Engineer: The target is 7-carboxy-7-deazaguanine synthase from unclassified Elusimicrobiota.

Target sequence: MTGRILEIFSSIQGEGIYAGTPMVFVRFTGCNLNCDYCDTPESQKLEKGNILTTEEIISKIEQELSLSKKTSIISFTGGEPVLHAEIISDIIHNFKSKGIKSYIDTNGTLCENFSKIVDIIDYVAMDIKLPSSCEAEFWREHLEFLKMSKNKTFIKIVLTAKTAYNEFRKAIEIIEQVDSSIPLVLQPVTVIRNIEPMPFDVVRAFRKLAEEKLANVSIIPQTHKKKGIR

Starting nanobody, numbered sequentially: EVQLVESGGGVVQPGGSLRLSCAASGFTFEDYDMSWVRQAPGKGPEWVSRISSYDGDTYYADSVKGRFTISRDNSKNTLYLQMNSLRPEDTALYYCARWDPLPLILLSSSQGTLVTVSS

Computed backbone of the complex, before any changes:
């Protein structure tokens, strides 16, 4: 079995609840979405990256793990790593007996593919993609995806100057409908291309709006962008 | 390695006050929401308070609102809990943690600081 890999590297998680945690990142190519705030646009194109066998990918992960004895988490990322669920399943099974945990960063839209790995993945960082940023609605997909994995999932919502109250409220309702204790991370966009950041006071107002319905809301900016970390 | 060292506990009478401190090292303290958690004898852990790394906004369990005040000094990598109007039910081992909103998985090496409220 082969996969298209943009890069495999060791770094520090810069987003979400596990920011600051060392991980080995496996970045796949290909994405089913084209969001305006994507900070790795080269990973959206299927023709980018190298074709590697499962064995080659495992070997490269082992090399990265040997260089950092404290790293015990493999992070699957890319464009949309859930597109590659079968090869991810093989990778996870290889490392499970070695005490290595798995983390996936997903746009939360590919429910059928995700169902193949949901029982074996350890941590899920799930985006809720707002229509203002992606020119499409995925409310039904997000709800179905979250129901599968709620006990291991935190939600990330990227906030931009385009984020509207109505779409945000809908996202909050989806989370509440599944379980109001599911953690929500609000991530203010780091300035890229033509995307303006949401003002500080407005970000705080969005947090307060979410807290009317949800128990665990935090604001976590991208730390790797501040420090120039990949 | 993340290290959190609590201090300031002791024995006080009901209605008294204590100020707890938590010295942090091994991570960029200012980047994390921080929390206080307590564990009374024979009970499970109870979340007490949290302070946001983003804007310093504070959150409290209903049982301590109006009596406890969480604060932080990022220049000293130190978290504080000012505890006023102490009650016997506040008797517990108090420890600090980086806030983790999923089920409490304490990865801290801290031992906590004991607070005993008795007449």
């Amino acid at each position: 079995m082969t996969g298209r890999i943009l890069e495999i590297f060791s770094s520090i998680q810069g987003e979400g609840i596990y920011a600051g945690t060392p991980m080995v990142f496996v970045r796949f190519t290909g994405c089913n979405l084209n969001c305006d705030y994507c900070d790795t646009p080269e990973s959206q194109k299927l023709e980018k990256g190298n074709i590697l066998t499962t064995e080659e990918i495992i070997s490269k992960i082992e090399q990265e793990l040997s260089l950092s004895k404290k790293t015990s988490i493999i992070s699957f990322t890319g464009g949309e790593p859930v597109l590659h669920a079968e090869i991810i399943s093989d990778i996870i099974h290889n490392f499970k007996s070695k005490g290595i945990k798995s983390y996936i960063d997903t746009n939360g839209t590919l429910c059928e593919n995700f169902s193949k790995i949901v029982d074996i993945i350890d941590y899920v960082a799930m985006d809720i993609k707002l229509p203002s940023s992606c020119e499409a609605e995925f409310w039904r997909e997000h709800l179905e995806f979250l129901k599968m994995s709620k006990n291991k999932t935190f939600i990330k919502i990227v906030l931009t100057a385009k984020t509207a109250y109505n779409e945000f409220r809908k996202a909050i309702e989806i989370i509440e409908q599944v379980d109001s204790s599911i953690p929500l991370v609000l991530q203010p966009v780091t300035v890229i291309r033509n995307i303006e950041p949401m003002p500080f006071d407005v970000v705080r107002a969005f947090r307060k709006l979410a807290e009317e319905k949800l128990a665990n809301v935090s604001i976590i900016p991208q730390t790797h962008k501040k420090k120039g970390i990949r | 390695e993340v290290q959190l060292v609590e201090s300031g506990g002791g024995v006080v009478q009901p209605g008294g006050s204590l100020r707890l401190s938590c010295a942090a090292s091994g991570f960029t303290f200012e980047d994390y929401d921080m929390s206080w958690v307590r564990q009374a004898p024979g009970k499970g852990p109870e979340w007490v308070s949290r302070i946001s790394s983003y804007d310093g906004d504070t959150y409290y369990a209903d049982s301590v609102k109006g009596r406890f005040t969480i604060s932080r000094d990022n220049s000293k990598n130190t978290l504080y809990l000012q505890m006023n109007s102490l009650r016997p039910e506040d008797t517990a081992l108090y420890y600090c943690a980086r806030w983790d909103p999923l089920p409490l998985i304490l990865l801290s090496s801290s031992q906590g600081t004991l607070v005993t409220v008795s007449s």

Analyst: Every structure and binding change here is a computational prediction, unconfirmed by measurement.

Engineer: Does the D55→E mutant outperform our reference, the starting nanobody, at binding?

Analyst: No, it is predicted to underperform badly. The binder's D55, in CDR2, rests against target R204 and forms a salt bridge with target R207. Glutamate keeps the charge but adds a methylene, and no reliable binding pose emerges. That suggests the acid's reach matters here.

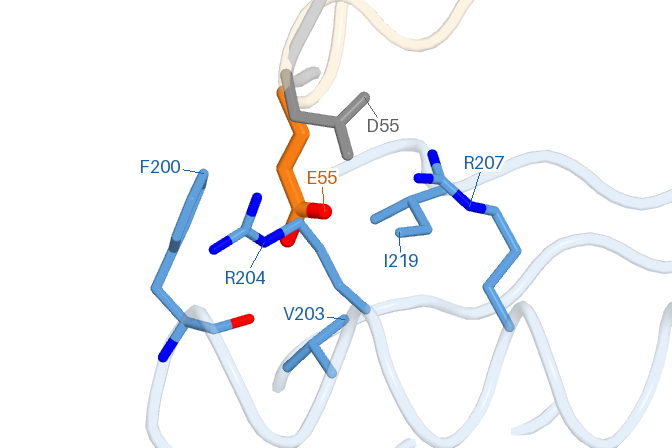
D55→E laid onto the reference pose, with the old side chain gray, the new one orange and target residues, including R204 and R207, blue. Throughout, dashed lines are the polar contacts of just the one model drawn; the description keeps to bonds found in a majority of the models.

Engineer: Label R50→G as a gain, a loss or neutral for binding.

Analyst: A large predicted loss. The binder's R50, at the edge of CDR2, only grazes target V217 and S218, yet the glycine mutant has no convincing placement. Such light contact hardly explains the drop; perhaps arginine also supports the neighboring binder loops.

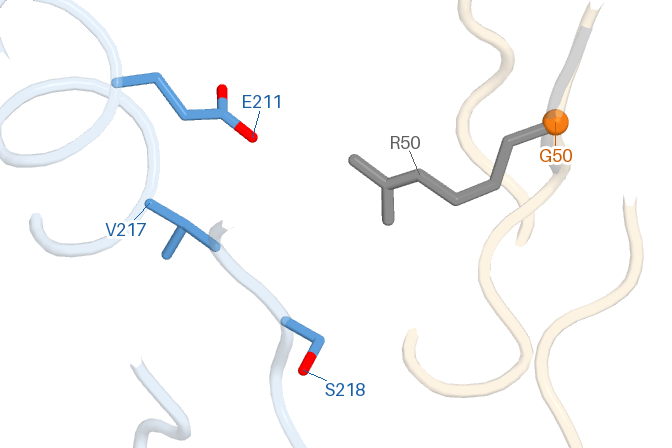
R50→G overlaid on the reference pose, near target E211, V217 and S218.

Engineer: If Y54→M goes into the binder, is the complex more or less stable?

Analyst: Far less stable, as modelled. Y54 in CDR2 lies against a largely hydrophobic target patch made of F200, V203, R204, I219 and P221. With methionine, the binding mode becomes uncertain. It is hydrophobic too, but a thin, flexible chain probably cannot cover that surface as a broad ring does.

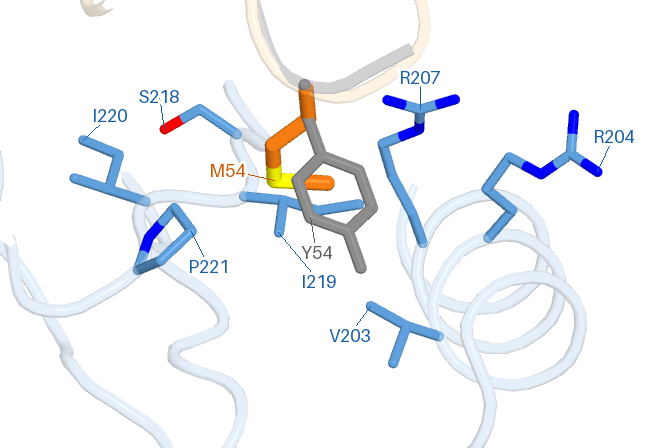
Y54→M on the reference pose, with target V203, R204, I219 and P221.

Engineer: Would dropping L102→N from the panel mean missing a better binder?

Analyst: No, drop it; predicted binding declines sharply. The binder's L102, in CDR3, sits against target Y18 and P183, while the asparagine mutant finds no dependable pose. An amide of similar size is costlier to take out of water, which may make it a poor partner for those rings.

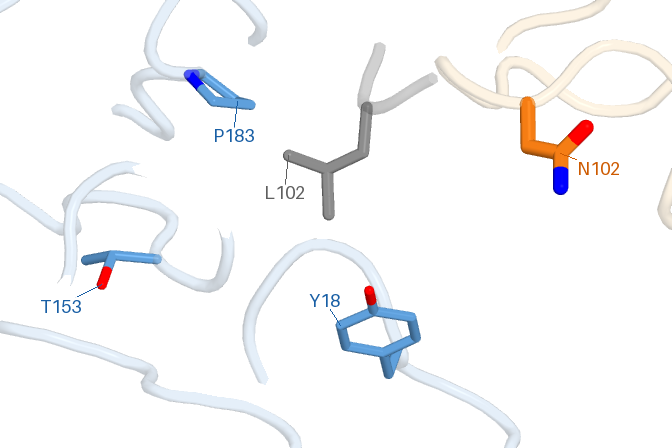
L102→N placed on the reference pose, beside target Y18, T153 and P183.

Engineer: Is binding better after L102→E, or not?

Analyst: Not better; it is computed to be much worse. Leucine's contacts with target Y18 and P183 give way to an unresolved arrangement. The likely difficulty is putting a charge where a nonpolar side chain meets the target.

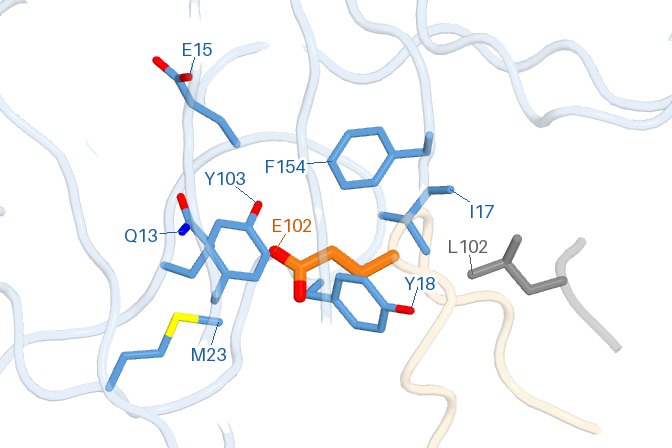
L102→E superimposed on the reference pose, with target E15, I17, Y18 and F154.

Engineer: Does W99→V outperform the reference?

Analyst: No, it falls far behind in the predictions. W99 in the binder's CDR3 leans on target N216 and S218, and with valine the nanobody cannot be placed with confidence. Valine is probably too short to span the surface that the flat indole covers.

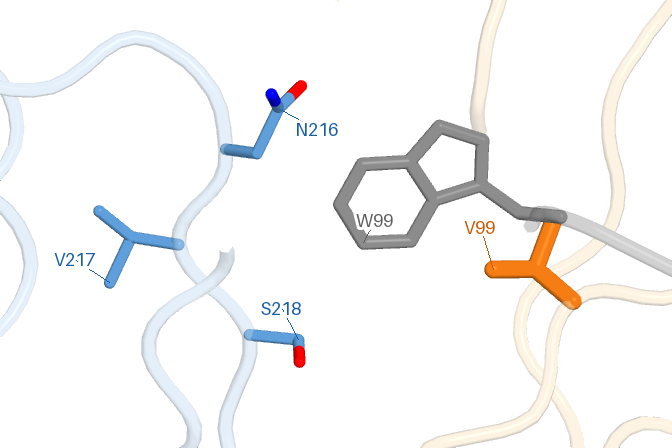
W99→V laid onto the reference pose, next to target N216, V217 and S218.

Engineer: Gain, loss or neutral for Y59→F?

Analyst: Loss, and a large one by computation. The binder's Y59 touches target E211 and hydrogen-bonds to it. Phenylalanine keeps the ring but yields no trustworthy pose. Since the swap removes only the hydroxyl, that hydrogen bond looks important.

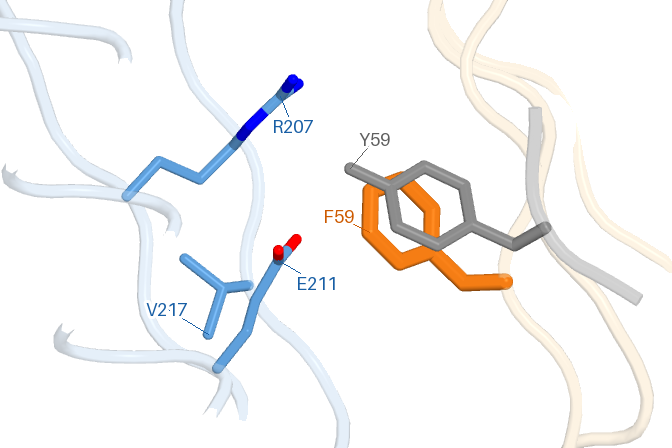
Y59→F with target R207, E211 and V217.

Engineer: With Y54→D, would the complex be more or less stable?

Analyst: It is expected to be much less stable. The ring covering target F200, V203, I219 and P221 is gone, and no clear binding mode remains. Target R204 is nearby, but an acid apparently cannot make up for the lost packing. Together with methionine, this points to a need for a broad ring.

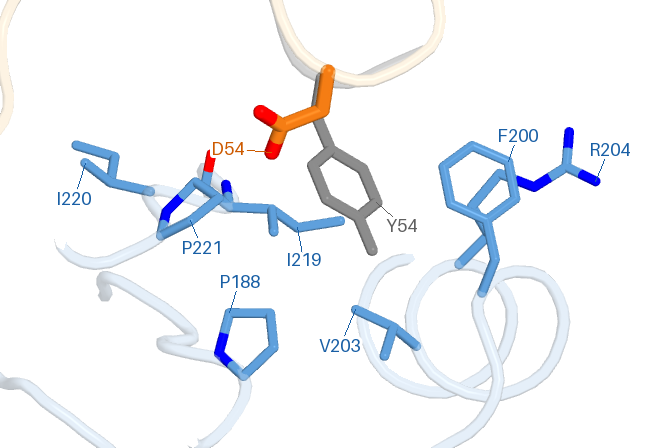
Y54→D overlaid on the reference pose, among target F200, V203, R204, I219 and P221.

Engineer: If I leave out R50→V, do I miss a better binder?

Analyst: No, modelled binding falls steeply. Arginine's faint contact with target V217 and S218 is replaced by no credible pose at all. Valine suits a strand much better than glycine, so backbone flexibility alone is unlikely to explain both results. Arginine's length or charge may be what counts.

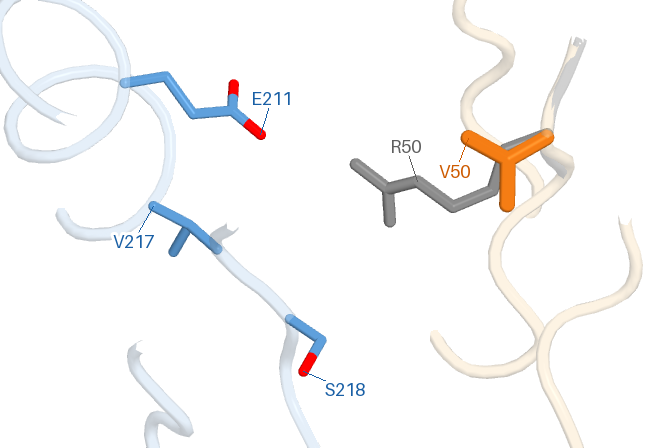
R50→V on the reference pose, near target E211, V217 and S218.

Engineer: Is binding better after L102→Y?

Analyst: No, it is predicted to be far worse. Tyrosine offers plenty of surface for target Y18 and P183, leucine's partners, yet the mutant's placement is unreliable. Asparagine, glutamate and tyrosine all add polarity and change the shape, and either could be the problem.

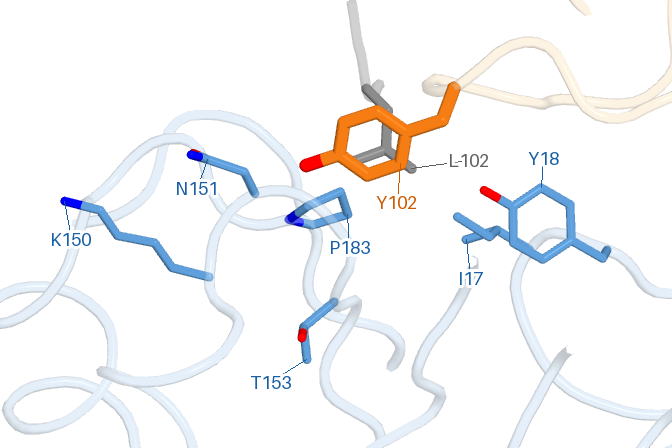
L102→Y beside target I17, Y18, T153 and P183.

Engineer: Does I105→L outperform the reference at binding?

Analyst: Yes, it is predicted to outperform, and it becomes the reference. Neither side chain at this CDR3 position holds a steady target contact in this comparison. Elsewhere, binder D100 gains a hydrogen bond and packing with target Y18, and binder D57 gains a salt bridge with target K208. Moving the side chain's branch away from the backbone may let the loop settle differently.

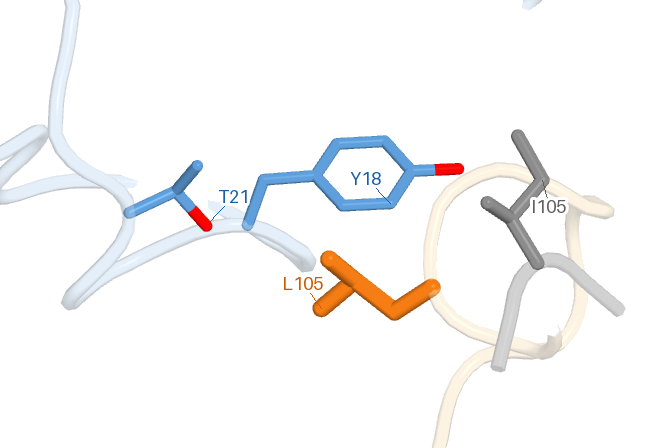
I105→L with the old binder laid onto the new pose, near target Y18 and T21.

Engineer: How would you label L106→E, added to that reference: gain, loss or neutral?

Analyst: A computed gain, so the reference now carries I105→L + L106→E. Neither leucine nor glutamate at this CDR3 position steadily touches the target. Binder D33 picks up a hydrogen bond to target S218. Meanwhile binder T28 loses its hydrogen bond to target K227, binder D31 its salt bridge with target K226, and binder Y54 its packing against target R204. That exchange does not obviously explain the gain; possibly the position faces water and suits a charge.

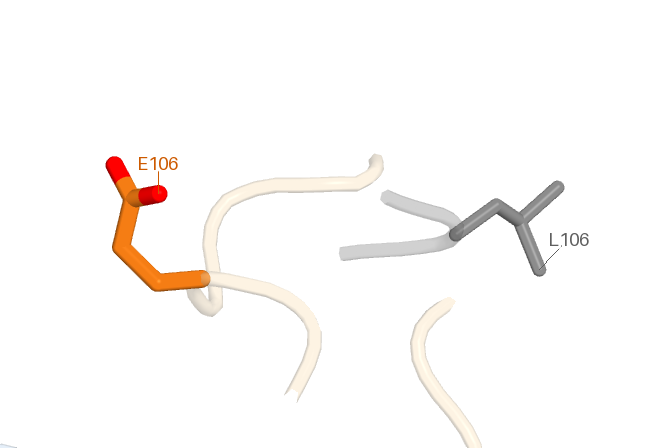
L106→E with the old binder laid onto the new pose and no target residue close enough to draw.

Engineer: If L107→D goes in as well, is the complex more or less stable?

Analyst: Far more stable in the prediction, and the swap joins the reference. Binder position 107 has no lasting target contact before or after. However, binder W99 now reaches target P183, and binder L102 meets target Y123 while leaving target F154. The effect seems indirect: trading a greasy side chain for an acid may favor a CDR3 shape that presents those residues better.

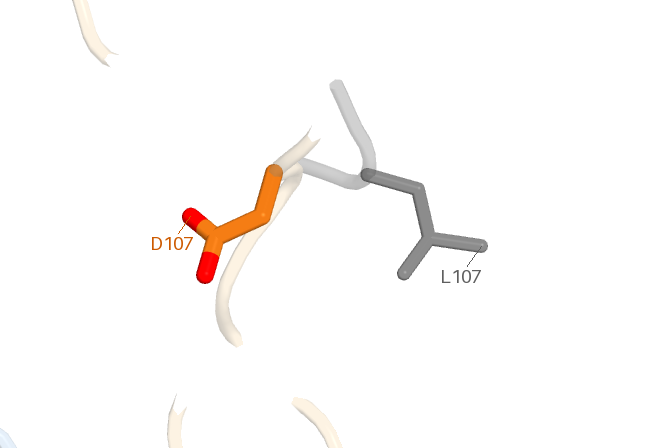
L107→D, with no target residue near enough to show.

Engineer: Would cutting L102→H from the panel cost me a better binder?

Analyst: No, cut it; expected binding drops heavily. In the current reference, binder L102 makes a backbone hydrogen bond with target Y18 and nestles among target Y18, Y123, K152 and T153. Histidine leaves the pose in doubt. Its polar ring presumably fits less well than leucine, in line with the other swaps here.

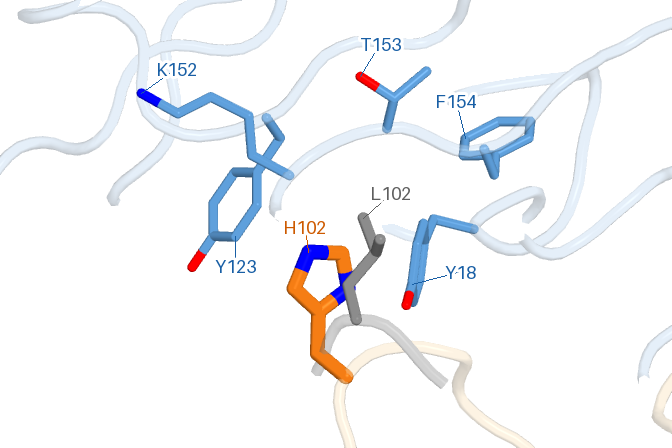
L102→H placed on the reference pose, with target Y18, Y123, K152, T153 and F154.

Engineer: Is binding better after R50→Y, or not?

Analyst: Not better; the prediction is much worse. Binder R50 now donates a hydrogen bond to the backbone of target V217, whereas the tyrosine mutant has no well-defined placement. Bulk alone seems insufficient, and glycine, valine and tyrosine all lack arginine's flexible reach and charged tip.

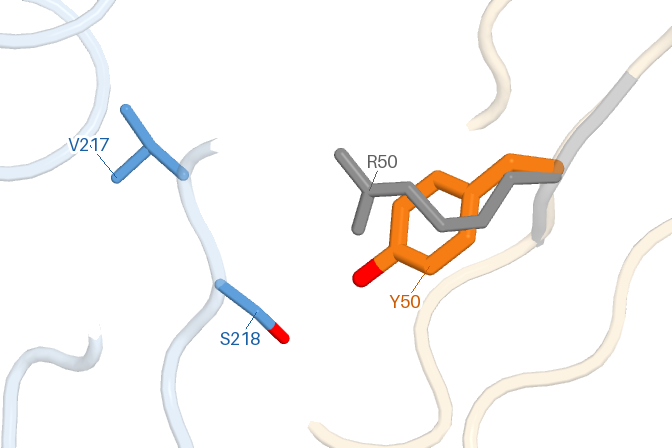
R50→Y overlaid on the reference pose, beside target V217 and S218.

Engineer: Which design comes out best overall?

Analyst: The one with I105→L + L106→E + L107→D. It is predicted to bind far better than the start, and its interface is modelled with confidence.

Final sequence: EVQLVESGGGVVQPGGSLRLSCAASGFTFEDYDMSWVRQAPGKGPEWVSRISSYDGDTYYADSVKGRFTISRDNSKNTLYLQMNSLRPEDTALYYCARWDPLPLLEDSSSQGTLVTVSS

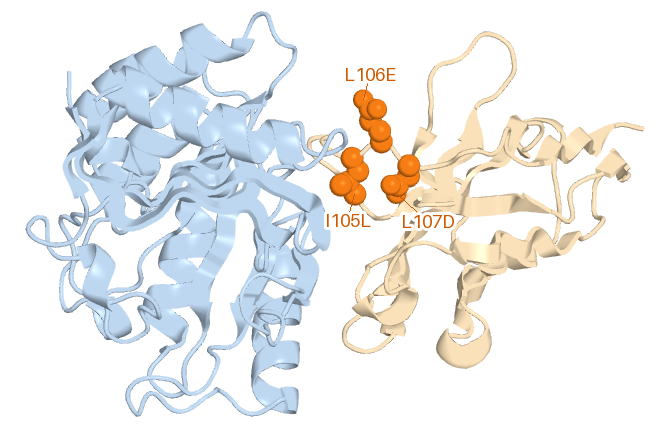
The whole final complex, with the target pale blue, the binder pale orange and the side chains from I105→L + L106→E + L107→D as orange spheres.

Engineer: So what does this target want from a binder?

Analyst: Around CDR2, the predictions favor an aromatic ring at binder position 54, covering target F200, V203, I219 and P221. They favor a short acid at 55, paired with target R204 and R207, with binder D57 also engaging R207. Binder position 59 should keep its tyrosine hydroxyl for target E211, and position 50 its arginine for the backbone of target V217.

In CDR3, they favor a large aromatic at 99, against target I17, P183, N216 and S218, and leucine at 102. Target Y18 is a hub, touched in the final model by binder D100, L102, L104 and L105. Leucine is preferred over isoleucine at 105, and acids over leucine at 106 and 107, although those two make no steady target contact.

What the predictions disfavor in the binder is lengthening the acid at 55, removing the rings at 54 or 99, losing the hydroxyl at 59, replacing R50, or putting a more polar side chain at 102.